# Changing an antibody Fv against ferrous iron transport protein A

The target is ferrous iron transport protein A from Eubacteriales: MKENLHATKKANALCDLKKGQFGCVNGLDSSEGMNRRLQDIGLIEGTTVECVQLSPGGELAAYLVRGAVMALRTEDAAKVYINKM

The starting Fv, numbered sequentially along each chain: VH: DVQLQESGPSLVKPSQTLSLTCSVTGDSITSNAWSWIRKFPGNRLEYMGFVFDSKHKYYNPSLKSRISITRDTSKNQYYLDLNSVTTEDTATYYCANFPLDYWGQGTLVTVSA VL: DIVLTQSPATLSVTPGNSVSLSCRASQSLFLVLHWYQQKSHESPRLLIKYISELQSGIPSRFSGSGSGTDFTLSINSVETEDFGMYFCQQRLTDLTTFGGGTKLEIK

Co-folded model of the target and the binder:
């Protein structure tokens, strides 16, 4: 029996975070290879992530993950699912 | 407008468990992660940890074996339990939202025989 | 652990004068350095986030600057309501740490 999928979600994806907001990673929905790369940089379930900067054009954002800052394009961040903290 | 209020004993004996409650009003406790912080005599601040849900918590490594932070969504409260206290645990204890944007008023807990 | 060293420990000032408070980090903090004020008998209040972003409702006489490991909180023309403790804070990792504080006092 799979766990209850109707859990109350607060935010949907990493790209939904504004500067100064936090999320807890709860899944990845990219290709297998991209998921592995995202996990290697620390985007694994249960990890706290912070949006620390947004690009002027809104196409990139900088995220703090386990002491490291990384930039992700909106399309890649959209496939990292989170619960807003 | 969110408000946080600490409650619990002001005096605890050594070796006992210090237990505090934070009551949250103006927001659902499930909407955020929630922190405990303490300020020692001499004005040193120490981050104690946070709770988001049963699977996502963080405890300061210096407290890891003694601390538990839990929540009760039906009461809109979260809790601090600090085991085996000593006089060095005398401090003002604050609840706050996870990123420390807003804080409760604080409650002084004295650990004394 | 990231250590934040604040100096001076105590700073005495006559109202109307300007002051600068120092916070030095044991490693680069990137943007994640914040400042709190705590007046007597009050809870800490967020003043400045991300080095230089003034929190809503904080007077413009407060400002923050710095980069890397060296950060400064400046108060232009100190007012009597500004006396109290000032703490820098970082949360680059899961363990948030605070500086030891600077006490701003009259004279």
């Amino acid at each position: 029996m799979k766990e209850n999928l109707h859990a109350t979600k607060k935010a949907n994806a990493l790209c939904d975070l504004k500067k100064g907001q936090f999320g807890c990673v709860n899944g990845l929905d990219s290709s297998e290879g991209m998921n592995r790369r995202l996990q290697d940089i620390g985007l694994i379930e249960g990890t706290t992530v912070e949006c620390v900067q947004l690009s002027p054009g809104g196409e990139l954002a900088a995220y703090l993950v386990r002491g490291a800052v990384m930039a992700l394009r909106t399309e890649d961040a959209a496939k990292v699912y989170i619960n807003k903290m | 407008d969110v408000q946080l209020q600490e409650s619990g004993p002001s005096l605890v004996k050594p070796s006992q468990t210090l237990s505090l409650t934070c009551s949250v009003t103006g927001d659902s406790i499930t909407s955020n992660a929630w922190s405990w912080i303490r300020k020692f005599p001499g004005n040193r601040l120490e981050y104690m940890g946070f709770v988001f849900d049963s699977k996502h918590k963080y405890y300061n490594p210096s407290l890891k074996s003694r601390i538990s932070i839990t929540r009760d969504t039906s009461k809109n409260q979260y809790y601090l339990d600090l085991n085996s206290v000593t006089t060095e645990d005398t401090a003002t204890y604050y609840c706050a939202n996870f990123p420390l944007d807003y804080w409760g008023q604080g409650t002084l807990v004295t650990v004394s025989a | 652990d990231i250590v934040l060293t604040q100096s001076p420990a105590t700073l005495s000032v006559t109202p109307g004068n300007s002051v600068s408070l120092s916070c030095r980090a044991s490693q680069s903090l990137f943007l994640v350095l914040h400042w709190y004020q705590q007046k007597s008998h009050e809870s800490p209040r967020l003043l400045i986030k991300y080095i230089s972003e003034l929190q809503s409702g904080i007077p413009s006489r407060f400002s923050g600057s710095g980069s890397g490991t060296d950060f400064t909180l400046s108060i232009n023309s100190v007012e009597t309501e500004d006396f109290g403790m000032y703490f820098c804070q970082q949360r680059l990792t899961d363990l948030t740490t605070f500086g030891g504080g600077t006490k701003l006092e009259i004279k």

Nothing here is measured at the bench: every structure and every effect on binding is a prediction.

Round 1. Introducing light-chain V32L is predicted to raise binding. In CDR-L1, Val32 only grazes the target's Glu50, Val52 and Leu64, whereas leucine rests against Val52 and Leu64. Its extra carbon probably gives it the reach to meet this hydrophobic strand surface. This design becomes the template.

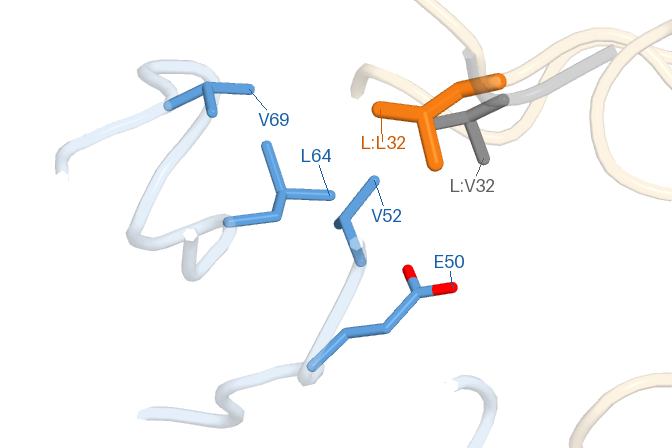
Light-chain V32L, with the old side chain in gray, the new one in orange, and target Glu50, Val52, Leu64 and Val69 in blue. Each close-up shows one of several predicted models, with close polar atoms joined by dashes; the text goes by what most predictions agree on, which may be fewer bonds.

Round 2. In this binder, heavy-chain F98K reduces predicted binding. The CDR-H3 phenylalanine lies against target Phe22, Thr48 and Met85. Lysine keeps Phe22 and Met85, and light-chain Arg91 gains a salt bridge to target Glu50. These mixed shifts do not clearly explain the drop, and the template keeps Phe98.

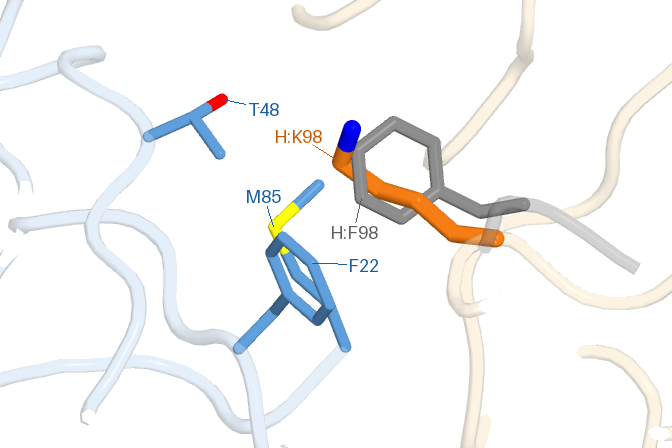
Heavy-chain F98K beside target Phe22, Thr48 and Met85.

Round 3. The computed effect of heavy-chain F98I with light-chain L32I and R91Y is strongly negative. In the template, heavy-chain Phe98 and light-chain Arg91 of CDR-L3 both meet target Phe22, while light-chain Leu32 covers target Val52 and Leu64. The variant cannot be placed reliably on the target, and no single change can be blamed. All are discarded.

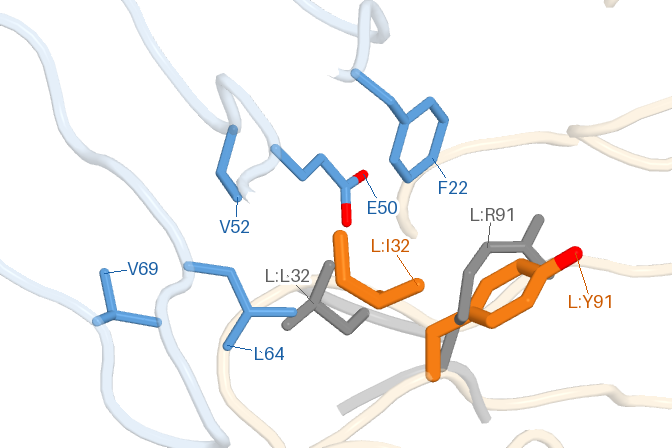
Light-chain L32I and R91Y, laid onto the template's pose near target Phe22, Glu50, Val52 and Leu64.

Round 4. With light-chain L92F in place, the binder is predicted to underperform the template. Leu92 in CDR-L3 skims target Leu64 and Gly67, and phenylalanine presses against both. More contact does not help here, perhaps because a rigid ring fits awkwardly beside the target's loop. Leucine stays.

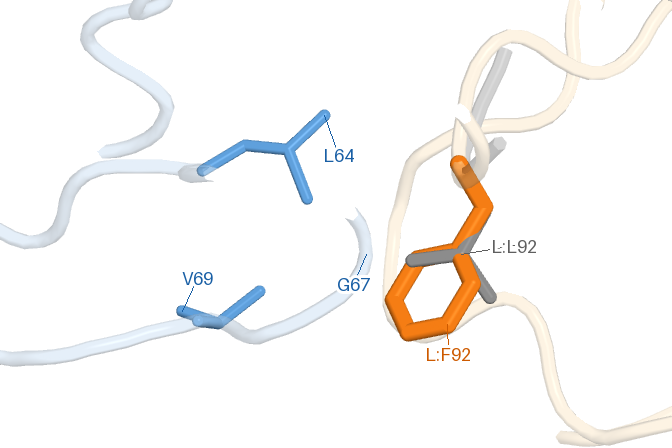
Light-chain L92F beside target Leu64, Gly67 and Val69.

Round 5. With heavy-chain S31D and H56N plus light-chain T96W, predicted binding improves. In CDR-H1, Ser31 brushes target Met85, and aspartate brushes target Lys84 as well. In CDR-H2, Asn56 keeps the histidine's contact with target Cys24 but not Gly46. In CDR-L3, Trp96 just reaches target Phe22, where threonine makes no lasting contact, and light-chain Arg91 comes off that ring. No contact clearly accounts for the gain, and all three changes enter the template.

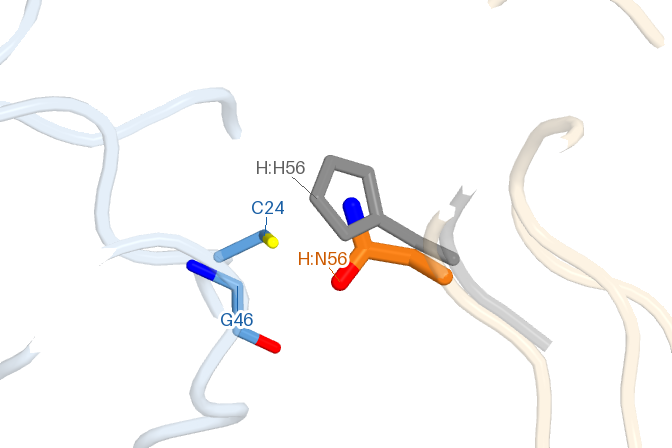
Heavy-chain H56N beside target Cys24 and Gly46.

Round 6. The modelled complex bearing heavy-chain D31N and F98Y plus light-chain F30E is likely much looser than the template's. Heavy-chain Asp31 makes only glancing contact, but heavy-chain Phe98 covers target Phe22, Thr48 and Met85, and light-chain Phe30 in CDR-L1 covers target Val52 and Val69. No dependable structure emerges for the variant. A charge facing those valines could be costly, though that change is not isolated. The template stands.

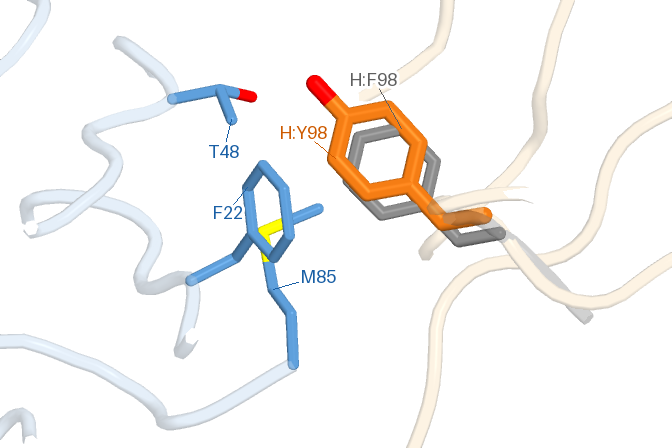
Heavy-chain F98Y with target Phe22, Thr48 and Met85.

Round 7. Introducing heavy-chain D53N and light-chain L31I is expected to raise binding. Position 53 in CDR-H2 has no lasting target contact either way. In CDR-L1, Ile31 keeps the leucine's contact with target Val52 and gives up Gln53, while light-chain Phe30, Leu32 and Tyr50 stop packing against that valine. Heavy-chain Asn56 gains a hydrogen bond to the backbone of target Gly46. The Fv may be settling differently, but neither change can take sole credit. Both join the template.

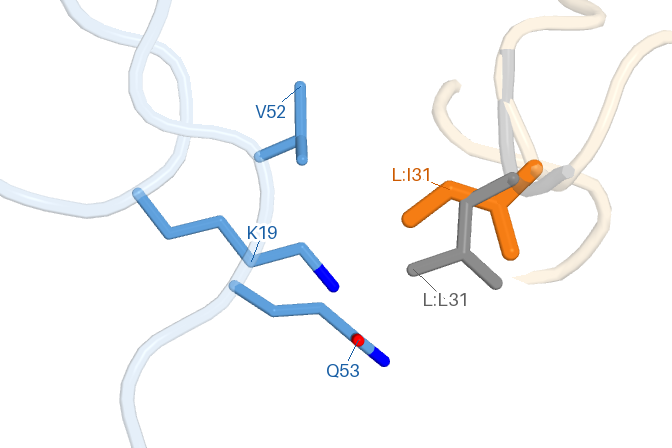
Light-chain L31I beside target Lys19, Val52 and Gln53.

Round 8. In this binder, heavy-chain F98K leaves predicted binding about the same. Lysine again keeps target Phe22 and Met85 and loses Thr48. This time light-chain Leu32 and Tyr50 regain target Val52, and light-chain Trp96 settles against target Phe22. That packing may offset the penalty seen in round 2. The template is unchanged.

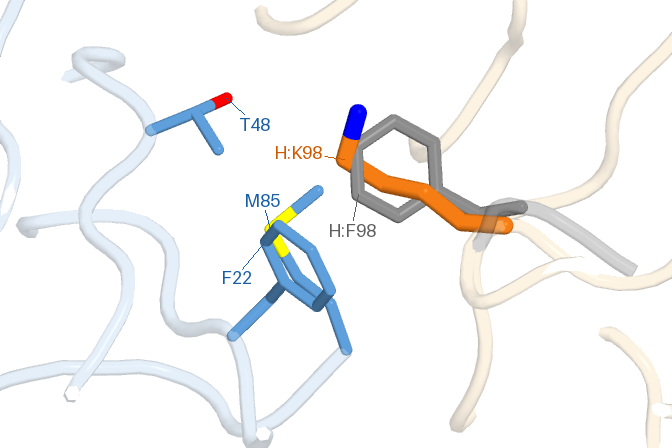
Heavy-chain F98K among target Phe22, Thr48 and Met85.

Round 9. The predicted effect of heavy-chain F98K with P99A is neutral. Lysine behaves as before, and the small alanine only grazes target Phe22, which proline leans on. Light-chain Leu32 and Tyr50 pick up target Val52, and Tyr50 hydrogen-bonds to the backbone of target Gly20, possibly compensating. Neither change is kept.

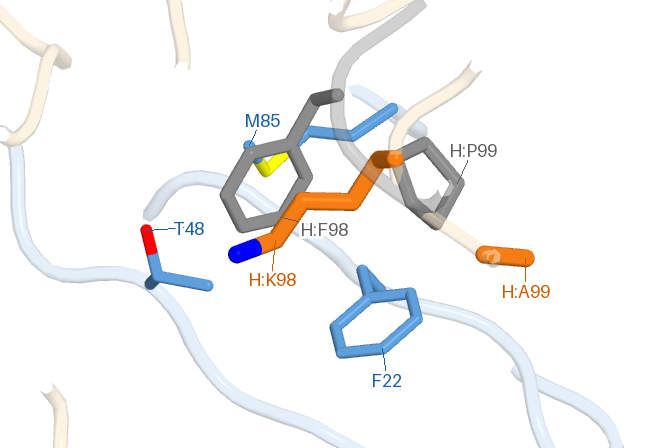
Heavy-chain F98K and P99A beside target Phe22, Thr48 and Met85.

Round 10. With light-chain Y50F in place, the binder is predicted to match the template. Without its hydroxyl, this CDR-L2 ring loses its hydrogen bond and packing with target Glu50, but stays against Lys19 and Gly20 and adds Val52. Light-chain Trp96 also gains target Phe22. The hydrogen bond seems replaceable, though the template retains tyrosine.

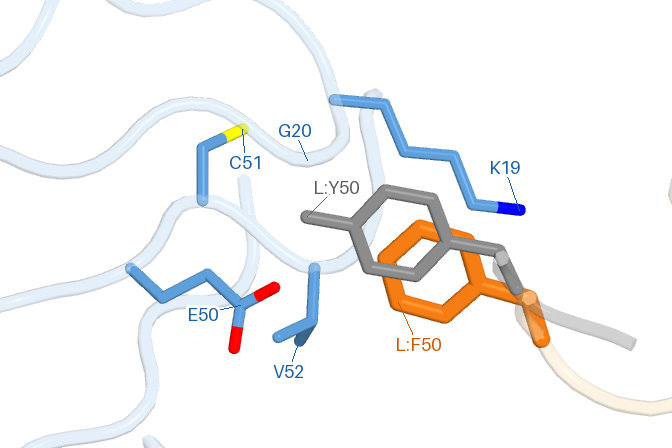
Light-chain Y50F beside target Lys19, Gly20, Glu50 and Val52.

Round 11. With heavy-chain K55S and light-chain L32Q and R91L, predicted binding weakens sharply. In the template, heavy-chain Lys55 of CDR-H2 forms a salt bridge with target Glu45, light-chain Leu32 sits against target Leu64, and light-chain Arg91 skims target Glu50 and Leu64. The variant has no trustworthy placement. Removing a charge pair and making a hydrophobic contact polar could both contribute. All three changes are dropped.

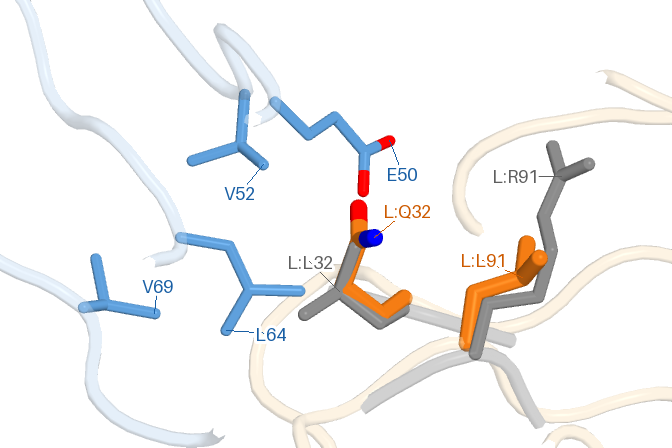
Light-chain L32Q and R91L, laid onto the template's pose near target Glu50, Val52, Leu64 and Val69.

Round 12. The modelled complex bearing heavy-chain D31N and F98L is likely about as tight as the template's. Asp31 now forms a salt bridge with target Lys10, whereas asparagine merely brushes target Lys84 and Met85. Leu98 keeps target Phe22 and Met85 but not Thr48, and heavy-chain Pro99 loses Phe22. Perhaps balancing this, heavy-chain Ala33 and target Met85 gain a hydrogen bond between their backbones, and light-chain Leu32 and Tyr50 regain target Val52. The template stays.

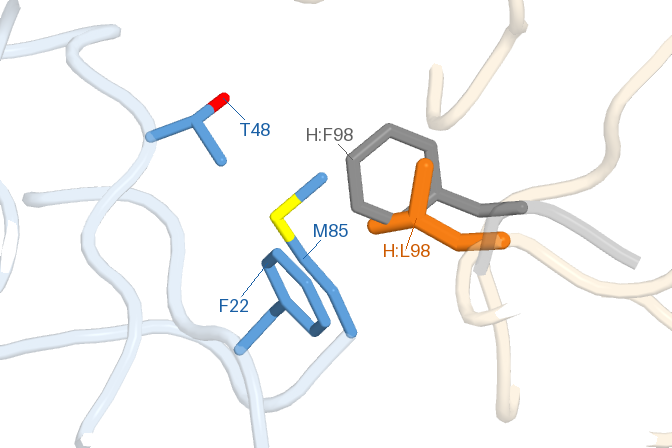
Heavy-chain F98L beside target Phe22, Thr48 and Met85.

Round 13. Introducing light-chain Q55E is predicted to leave binding intact. Neither residue at this CDR-L2 position engages the target steadily, so the new charge probably has little to act on. It is not carried forward.

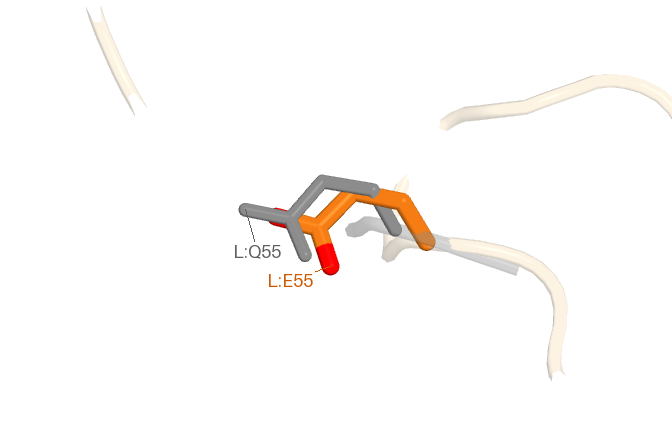
Light-chain Q55E, with no target residue near enough to draw.

Round 14. In this binder, heavy-chain D101E does not appreciably alter computed binding. The CDR-H3 side chain grows longer with the same charge and still has no lasting target contact. Aspartate stays.

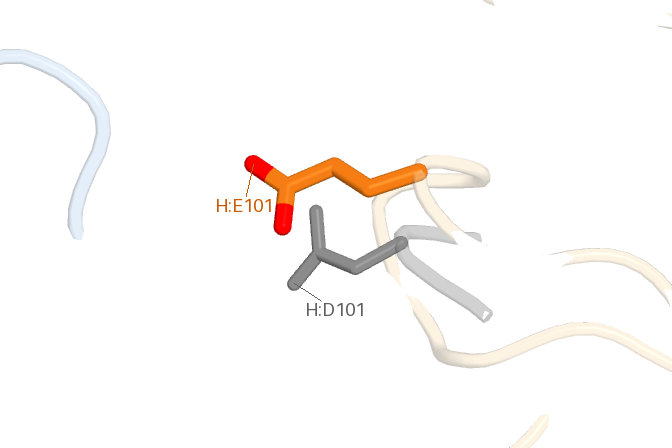
Heavy-chain D101E, with no target residue within drawing range.

Round 15. The expected effect of light-chain F30Y on binding is neutral. Both rings lie against target Val69, and tyrosine adds a hydrogen bond to target Gln53, while heavy-chain Phe98 loses target Thr48. The new bond may do little more than replace one with water. The template keeps phenylalanine.

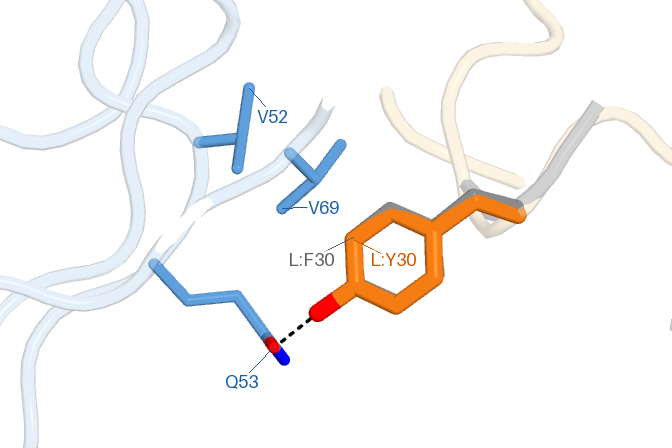
Light-chain F30Y beside target Val52, Gln53 and Val69.

The best design is the template from round 7, predicted to bind far better than the start. It carries heavy-chain S31D, D53N and H56N and light-chain L31I, V32L and T96W.

Its sequence: VH: DVQLQESGPSLVKPSQTLSLTCSVTGDSITDNAWSWIRKFPGNRLEYMGFVFNSKNKYYNPSLKSRISITRDTSKNQYYLDLNSVTTEDTATYYCANFPLDYWGQGTLVTVSA VL: DIVLTQSPATLSVTPGNSVSLSCRASQSLFILLHWYQQKSHESPRLLIKYISELQSGIPSRFSGSGSGTDFTLSINSVETEDFGMYFCQQRLTDLWTFGGGTKLEIK

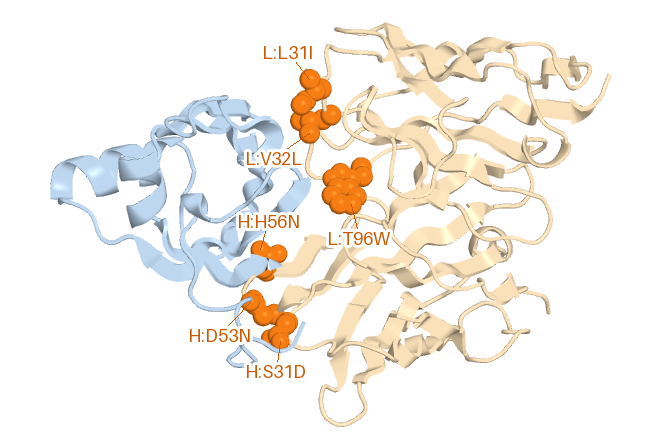
The final complex, with the target in pale blue, the binder in pale orange, and side chains that differ from the start as orange spheres.

So what does this target want? The predictions favor hydrophobic side chains at light-chain 30, 31 and 32, facing target Val69, Val52 and Leu64, with leucine at 32 the only gain traced to a single change. Heavy-chain Phe50, Phe52, Phe98 and Pro99 cover another patch around target Phe22, Cys24 and Met85. Position 98 can take lysine, or leucine alongside D31N, in the final template, although lysine hurts in an earlier one. At light-chain 50, either tyrosine or phenylalanine serves against target Lys19 and Gly20.

The favored design also pairs charges: heavy-chain Asp31 with target Lys10, heavy-chain Lys55 with target Glu45, and light-chain Glu53 with target Lys19, though the first appears replaceable. Heavy-chain Asn56 supplies hydrogen bonds to target Gly46 and Thr48.

The predictions argue against phenylalanine at light-chain 92, and against the combinations that replace light-chain Leu32 and Arg91 together or include glutamate at light-chain 30. Changes that merely add a hydroxyl at that position, or adjust light-chain 55 or heavy-chain 101, bring no predicted gain.